Point mutations in a 90-residue minibinder, one trial at a time

The target is the Activator of Hsp90 ATPase homologue 1/2-like C-terminal domain-containing protein from Actinomycetota.

Target sequence: MARTDTASRVIAAPLARVYAALLDRDSLMAWLPPKGMTARFERFDPRPGGSYRLVLTYADASDAPGKATPEADVVEARYIDIVPDLRVVQAVDFVSDDPAFAGTMTMTWEVTADQCGTRVDIVAADVPGGISGEDHATGLASSLRNLAEHLER

Starting binder: SKPVEELTSADAAAFFSELARIYKDDDPKSAKDARRIAYRLAFLEEENLAAFLAKYKDKIETLREQARSGDRETRREFLLEMRRSFYPFF

Here is the predicted structure of the unmutated complex.
């Protein structure tokens, strides 16, 4: 059975700033990686029908800051829909030979005005079967926290 | 030895790094999984670390007690499960 996972958060920033952070190359590289990882785009074309290839590398806590490890997580995505100041929809593939991450996940990010800033909703459809609901809830909440930290003072 | 639930992120990362060193030559799959786990634990926020340690307490205790003497298939299974729990975020 295909699973859909969701998360939401109100971010204390103007809607246009929150929306821009979902599509801006430099913003994505600043907030998207989990703590201890860095991001680079091998390809980045943020438009309907465009795509990206994201490479996330781990920091080795035992080494000098900034030294990349050989281990990396790779994600490819296609932009299905981009509605200005409202929604970004991507078809996401984890580039992995682990069958736990097989398949294409559809990620929808929506921004809505809120009295305390901007509400961000994530809907992940067709979540790969090897990602537990508990782990994914933790991951989505962490992504929203990183975004909030990036945008809030 | 410190109870699993009392490990700091540095303690937990160091443990899995040591497993990676132990398995480097004889079980490279386990070594690779242990190293990825260590990298993620080193920077994991306190709330998420506590959840991870609570969820995997018994498996971590087994790996700590049986690092050099344990069954290969059991350690591969445990390390693979824990590595998979670290879903890439974006």

Every structure and every outcome below is computed by a prediction model; none has been tested in the lab.

1. Q: What happens to binding of the target when the binder carries Y87F?
A: Binding probably stays level, so the working design remains the starting one. Residue 87 sits in the binder's C-terminal loop. There Y87 packs against the target's F94, I131 and H136, and F87 packs against the same three. The mutation removes only a hydroxyl and keeps the aromatic ring, which seems to be the part that matters for these contacts.

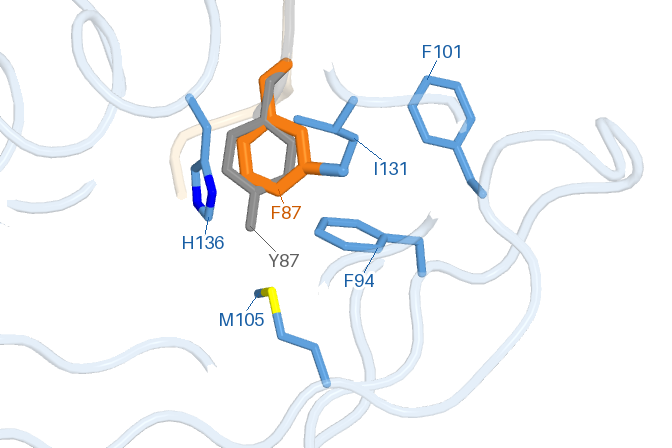
Y87F in close-up, with the old side chain in gray, the new one in orange and target residues F94, F101, M105, I131 and H136 in blue. Each close-up shows one of several predicted models, with close polar atoms joined by dashes; the text counts only contacts that most of the models share.

2. Q: What verdict would you give D33N for binding the target?
A: Favourable; binding is predicted to go up, and D33N is carried into the working design. Position 33 is on the binder's helix 2, and neither the aspartate nor the asparagine makes a steady contact with the target. The visible change is elsewhere: the binder's R83 gives up its salt bridge with the target's D98, forms one with D73 and gains an H-bond to Y58. The mutation removes a negative charge from a binder that faces several target acids, which may help at a distance, but the contacts don't prove it.

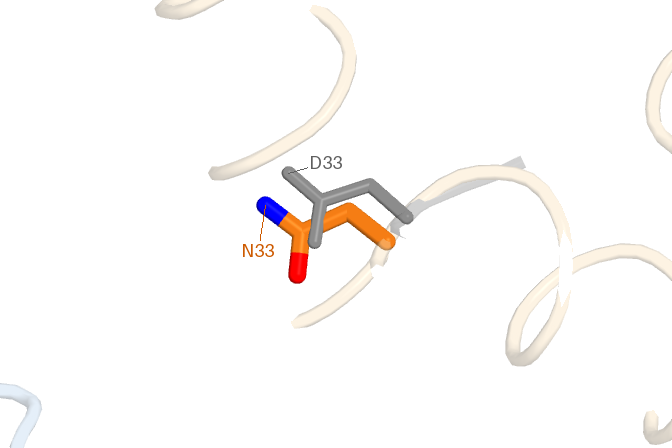
D33N in close-up, with no target residue close enough to be drawn.

3. Q: Compare the P88W variant with the working design: which binds the target more tightly?
A: The working design does, by prediction, so P88 stays. This loop proline packs on the target's L56 and D73. W88 leaves both and lies instead against P34, D135, T138, G139 and S142. Other binder residues shift too: E45 gains a salt bridge with the target's R145 and F89 packs on D73 and F94, while Y39 loses T69 and E71 and F43 loses A61. Tryptophan is far larger than proline, so it probably cannot use the same small site, and its new contacts don't appear to make up for the disturbance.

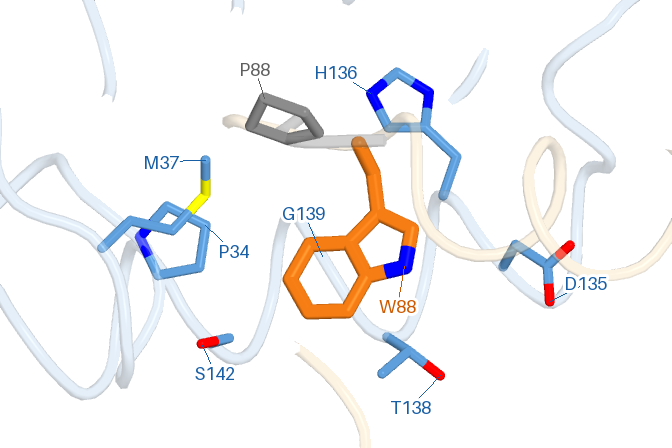
P88W in close-up, with target residues P34, M37, D135, H136, T138, G139 and S142.

4. Q: Does S85D leave binding unchanged?
A: No, binding is predicted to go down, and by a large margin; the mutation is dropped. S85 is on the binder's helix 4, at the edge of the interface, where it only grazes the target's D135. With D85 the model no longer settles on a reliable way of docking the binder, so there are no new contacts to compare. The likeliest reason is charge: the mutation puts a negative side chain next to a target residue that is already negative.

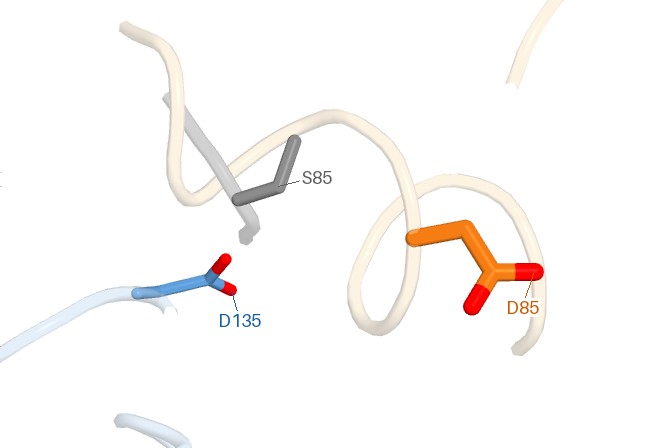
S85D in close-up, the variant laid onto the earlier design's pose, with target residue D135.

5. Q: Does R36K weaken the interaction between the binder and the target?
A: No, the interaction is predicted to tighten, and R36K joins D33N in the working design. On helix 2, R36 packs on the target's Y58, forms salt bridges with E71 and D73, and H-bonds to the backbone of A72. K36 keeps the Y58 packing, the A72 bond and the D73 salt bridge, but only packs on E71. Nearby, the binder's K32 now packs on E71, and P88 reaches P34 and M37. Both side chains are long and positive, so the site's basic need is met either way. Why lysine should come out ahead is not clear from the contacts, though the added packing by K32 and P88 may contribute.

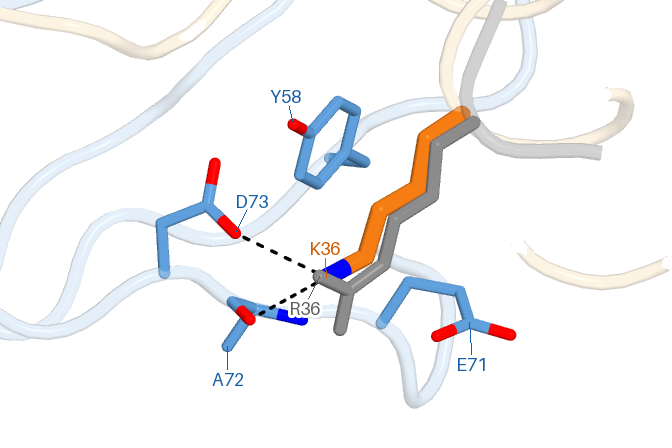
R36K in close-up, with target residues Y58, E71, A72 and D73.

6. Q: Classify the effect of F43M on binding to the target as increased, decreased, or unchanged.
A: Decreased, according to the model, so F43 is kept. This helix 2 phenylalanine packs across the target's K35, G36, A59 and A61. M43 holds on to G36 alone. Two binder contacts elsewhere also disappear: R83's H-bond to Y58 and Y87's packing on D73. Methionine is greasy too, but it lacks the broad, flat ring, which is probably what lets phenylalanine cover several small target residues at once.

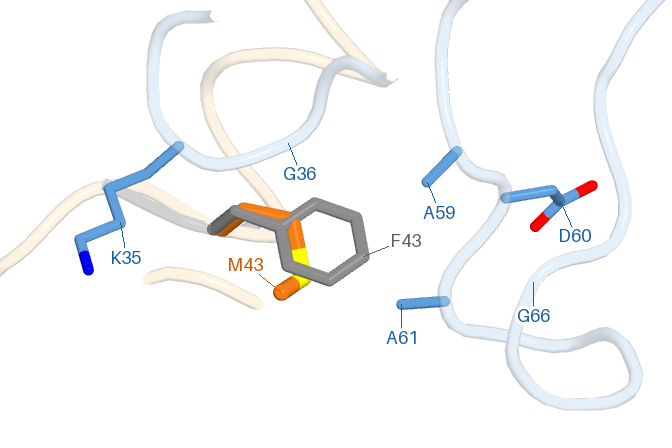
F43M in close-up, with target residues K35, G36, A59, D60, A61 and G66.

7. Q: What happens to binding of the target when the binder carries R40F?
A: Binding probably deteriorates sharply, and R40 stays in place. From helix 2, R40 packs on the target's P34, M37 and Y58, while F40 keeps only M37. Its neighbours suffer as well: K36 loses its H-bond to the backbone of A72, and F43 loses A59 and A61. New packing by the binder's P88, F89 and F90 does not rescue the prediction. A phenylalanine is shorter than an arginine and carries no charge, so it probably cannot cover the same stretch of surface.

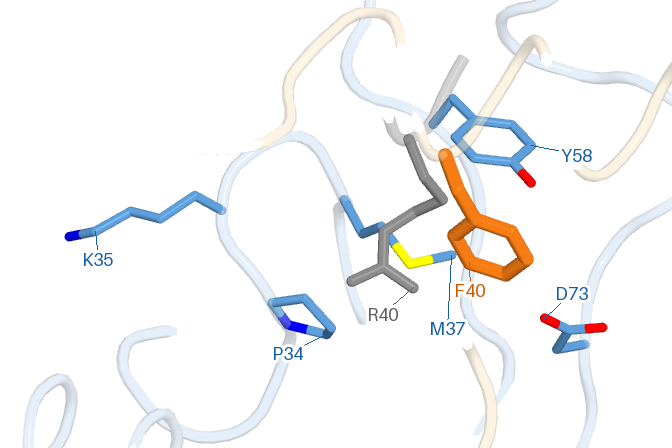
R40F in close-up, with target residues P34, K35, M37, Y58 and D73.

8. Q: What verdict would you give F90L for binding the target?
A: Unfavourable; binding is expected to go down, and F90 is retained. F90, the binder's last residue, packs on the target's L32 and L54. L90 keeps L32, loses L54, and picks up V75 and M107 along with a backbone H-bond to H136. That looks like a fair exchange, so the local contacts alone don't explain the loss. Elsewhere, K36 drops its H-bond to the backbone of A72, and P88 swaps P34 and M37 for I131, D135 and H136. One plausible factor is that leucine, smaller and without a ring, fills this greasy site less well.

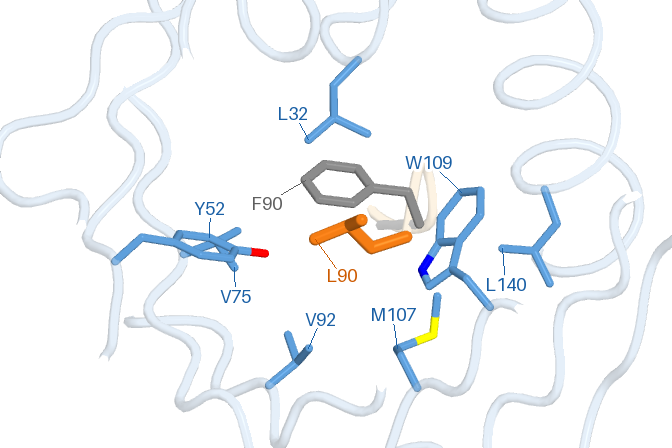
F90L in close-up, with target residues L32, Y52, V75, V92, M107, W109 and L140.

9. Q: Compare the K36E variant with the working design: which binds the target more tightly?
A: The working design, by a wide predicted margin, so the lysine gained in trial 5 stays. E36 still packs on the target's Y58 and E71, but the D73 salt bridge and the H-bond to the backbone of A72 are gone. Its negative charge now sits close to the negative E71. Reversing the charge beside target acids is the natural explanation. The binder's F89 and F90 gain some contacts, while Y87 loses D73 and P88 loses P34 and M37.

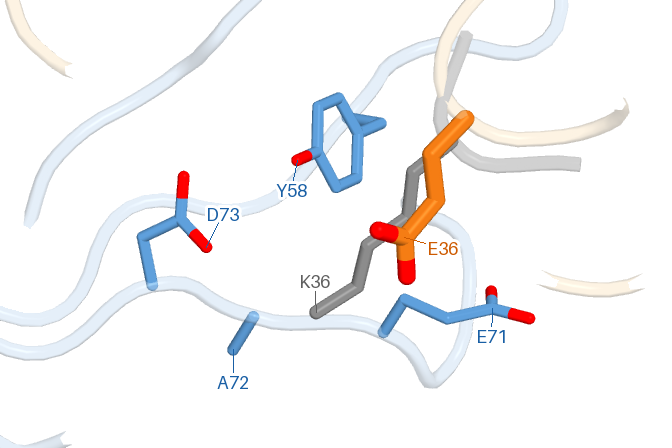
K36E in close-up, with target residues Y58, E71, A72 and D73.

10. Q: Does Y39Q leave binding unchanged?
A: No, binding is predicted to go down, and Y39 is kept. This helix 2 tyrosine packs on the target's Y58, D60 and T69. Q39 reaches only Y58. The binder also loses R83's H-bond to Y58 and P88's packing on M37. Glutamine is polar and has no ring, so it probably offers too little surface to span all three target residues.

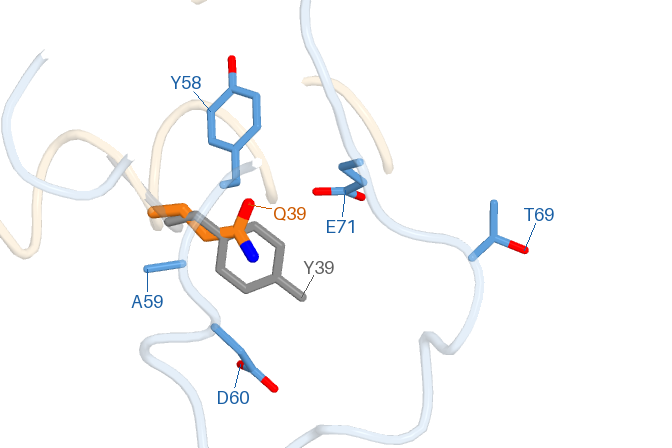
Y39Q in close-up, with target residues Y58, A59, D60, T69 and E71.

11. Q: Does A54E weaken the interaction between the binder and the target?
A: No, the interaction is essentially unaffected in the prediction, and the working design keeps its alanine. Position 54 lies on helix 3 and makes no steady contact with the target before or after the mutation. With nothing touching the side chain, even a change from small and neutral to long and negative appears to be tolerated here.

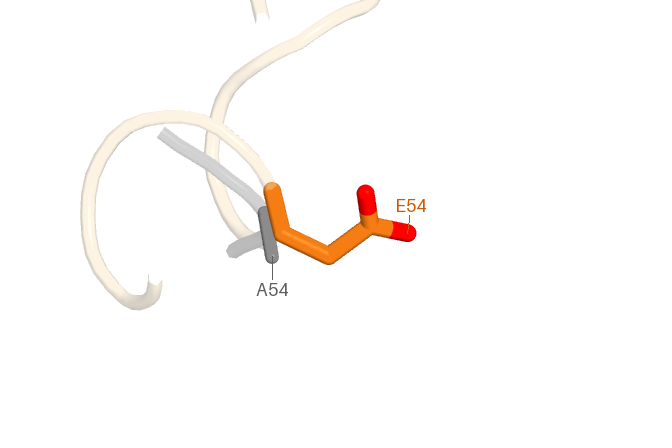
A54E in close-up, with no target residue close enough to be drawn.

12. Q: Classify the effect of R84G on binding to the target as increased, decreased, or unchanged.
A: Unchanged, as far as the model can tell, so R84 remains. That is surprising, because this helix 4 arginine forms a salt bridge with the target's D98 and packs on A100 and F101. G84 has almost nothing to offer beyond a light brush with F101, G130, I131 and S132. K32 also loses E71, and P88 loses P34 and M37. In return, the binder's K55 H-bonds to S132, Y56 H-bonds to D135 and L80 packs on D98. These gains may offset the losses.

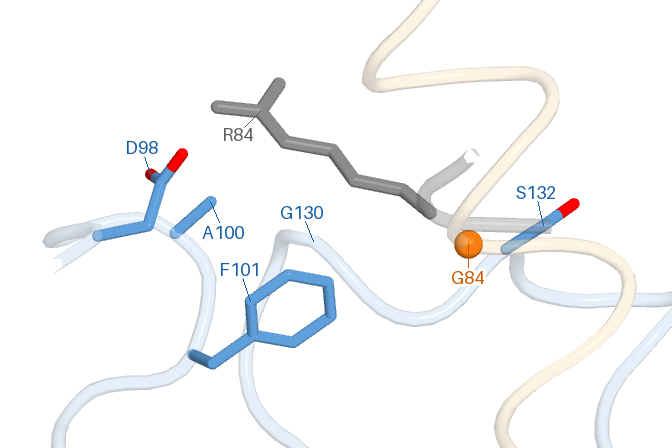
R84G in close-up, with target residues D98, A100, F101, G130 and S132.

13. Q: What happens to binding of the target when the binder carries F43N?
A: Binding probably deteriorates, and F43 survives a second test. As with methionine in trial 6, the new side chain keeps only the target's G36 and loses K35, A59 and A61. R83's H-bond to Y58 goes as well. Asparagine is small and polar, so it likely cannot replace the ring's wide, greasy face.

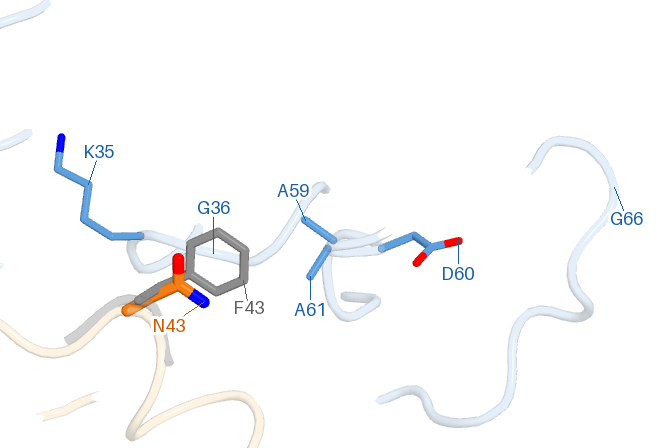
F43N in close-up, with target residues K35, G36, A59, D60, A61 and G66.

14. Q: What verdict would you give R40T for binding the target?
A: Unfavourable; binding is predicted to drop a long way, and R40 stays. The arginine packs on the target's P34, M37 and Y58. With T40 the model finds no docking arrangement it can trust, so the replacement contacts are unknown. Threonine is short and uncharged. Together with R40F, this suggests that the site needs arginine's long reach, and possibly its charge.

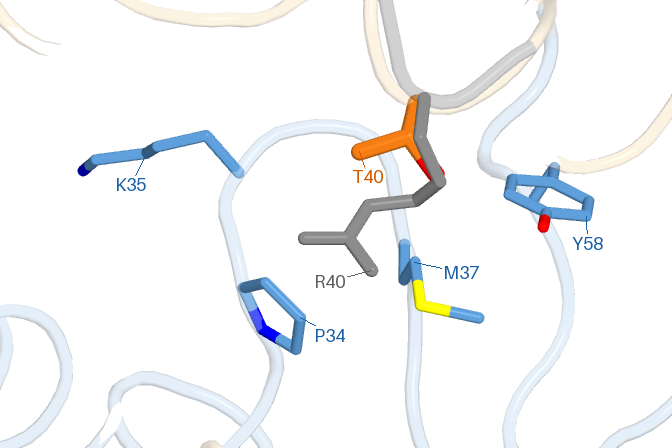
R40T in close-up, with target residues P34, K35, M37 and Y58.

15. Q: Compare the K55L variant with the working design: which binds the target more tightly?
A: The working design does, in the model's view, so K55 is kept. On helix 3, K55 forms salt bridges with the target's E134 and D135. L55 merely packs on E134. The binder's Y56 gains an H-bond to D135, S85 packs on D135, and P88 trades P34 and M37 for V75. An uncharged leucine cannot pair with two acids, which probably outweighs these gains.

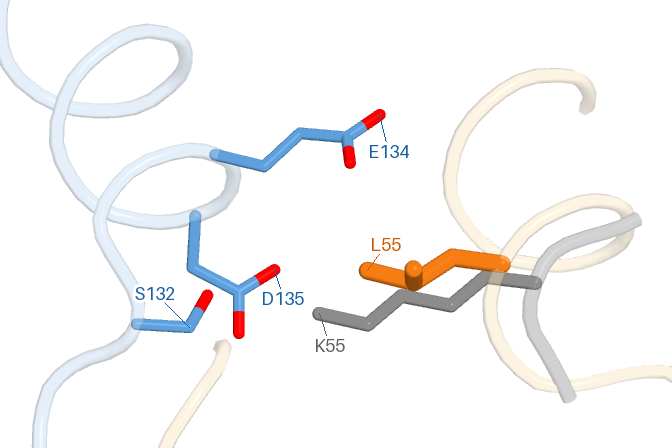
K55L in close-up, with target residues S132, E134 and D135.

16. Q: Does R35N leave binding unchanged?
A: No, binding is predicted to go down, and R35 remains. This helix 2 arginine forms a salt bridge with the target's E71, whereas N35 hardly meets it. K36 also loses its H-bond to the backbone of A72, and Y39 loses D60. Asparagine is shorter and neutral, so the loss of charge pairing is the likely cause.

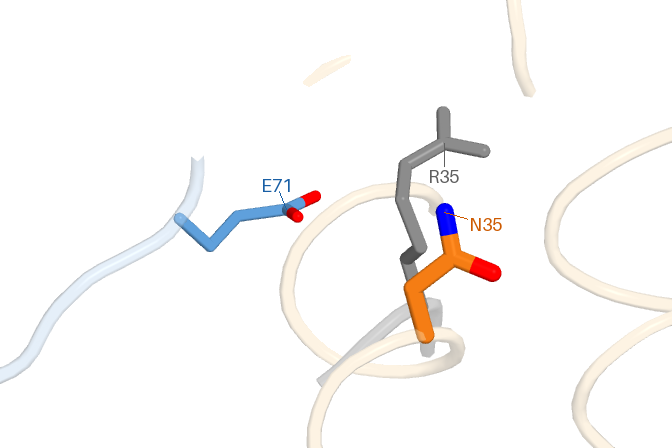
R35N in close-up, with target residue E71.

With the last trial done, the best design is the starting binder plus D33N/R36K, predicted to bind far better than the start.

Final binder: SKPVEELTSADAAAFFSELARIYKDDDPKSAKNARKIAYRLAFLEEENLAAFLAKYKDKIETLREQARSGDRETRREFLLEMRRSFYPFF

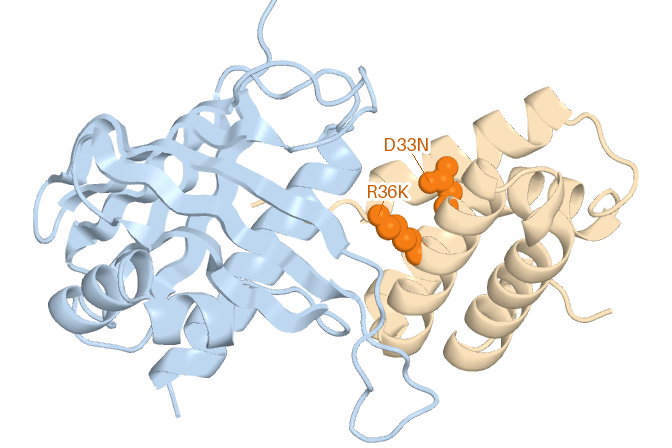
The whole final complex, with the target in pale blue, the binder in pale orange and the side chains that differ from the start as orange spheres.

What this target wants from a binder

The predictions favor a positively charged helix 2 facing the target's E71 and D73. Position 36 wants a long, positive side chain, with lysine ahead of arginine and glutamate very poor. Position 35 wants arginine rather than asparagine. Position 40 also favors arginine, although its contacts are packing against P34, M37 and Y58 rather than a salt bridge; both phenylalanine and threonine fail badly there in the model.

The same helix needs aromatic rings. F43 covers K35, G36, A59 and A61 better than methionine or asparagine, and Y39 spans Y58, D60 and T69 better than glutamine. In the C-terminal loop, position 87 needs a ring but not a hydroxyl, position 90 prefers phenylalanine to leucine, and position 88 suits a compact proline better than tryptophan. On helix 3, K55 answers the acids E134 and D135.

Avoid negative charge beside the target's acids, as at positions 36 and 85. The rule is local, since glutamate at position 54, away from the target, changes nothing. Don't judge by contacts alone, either: R84 looks important yet glycine is tolerated, while D33N helps without touching the target. R83 and F89 also make contacts in the final model, but neither was mutated, so their importance remains open.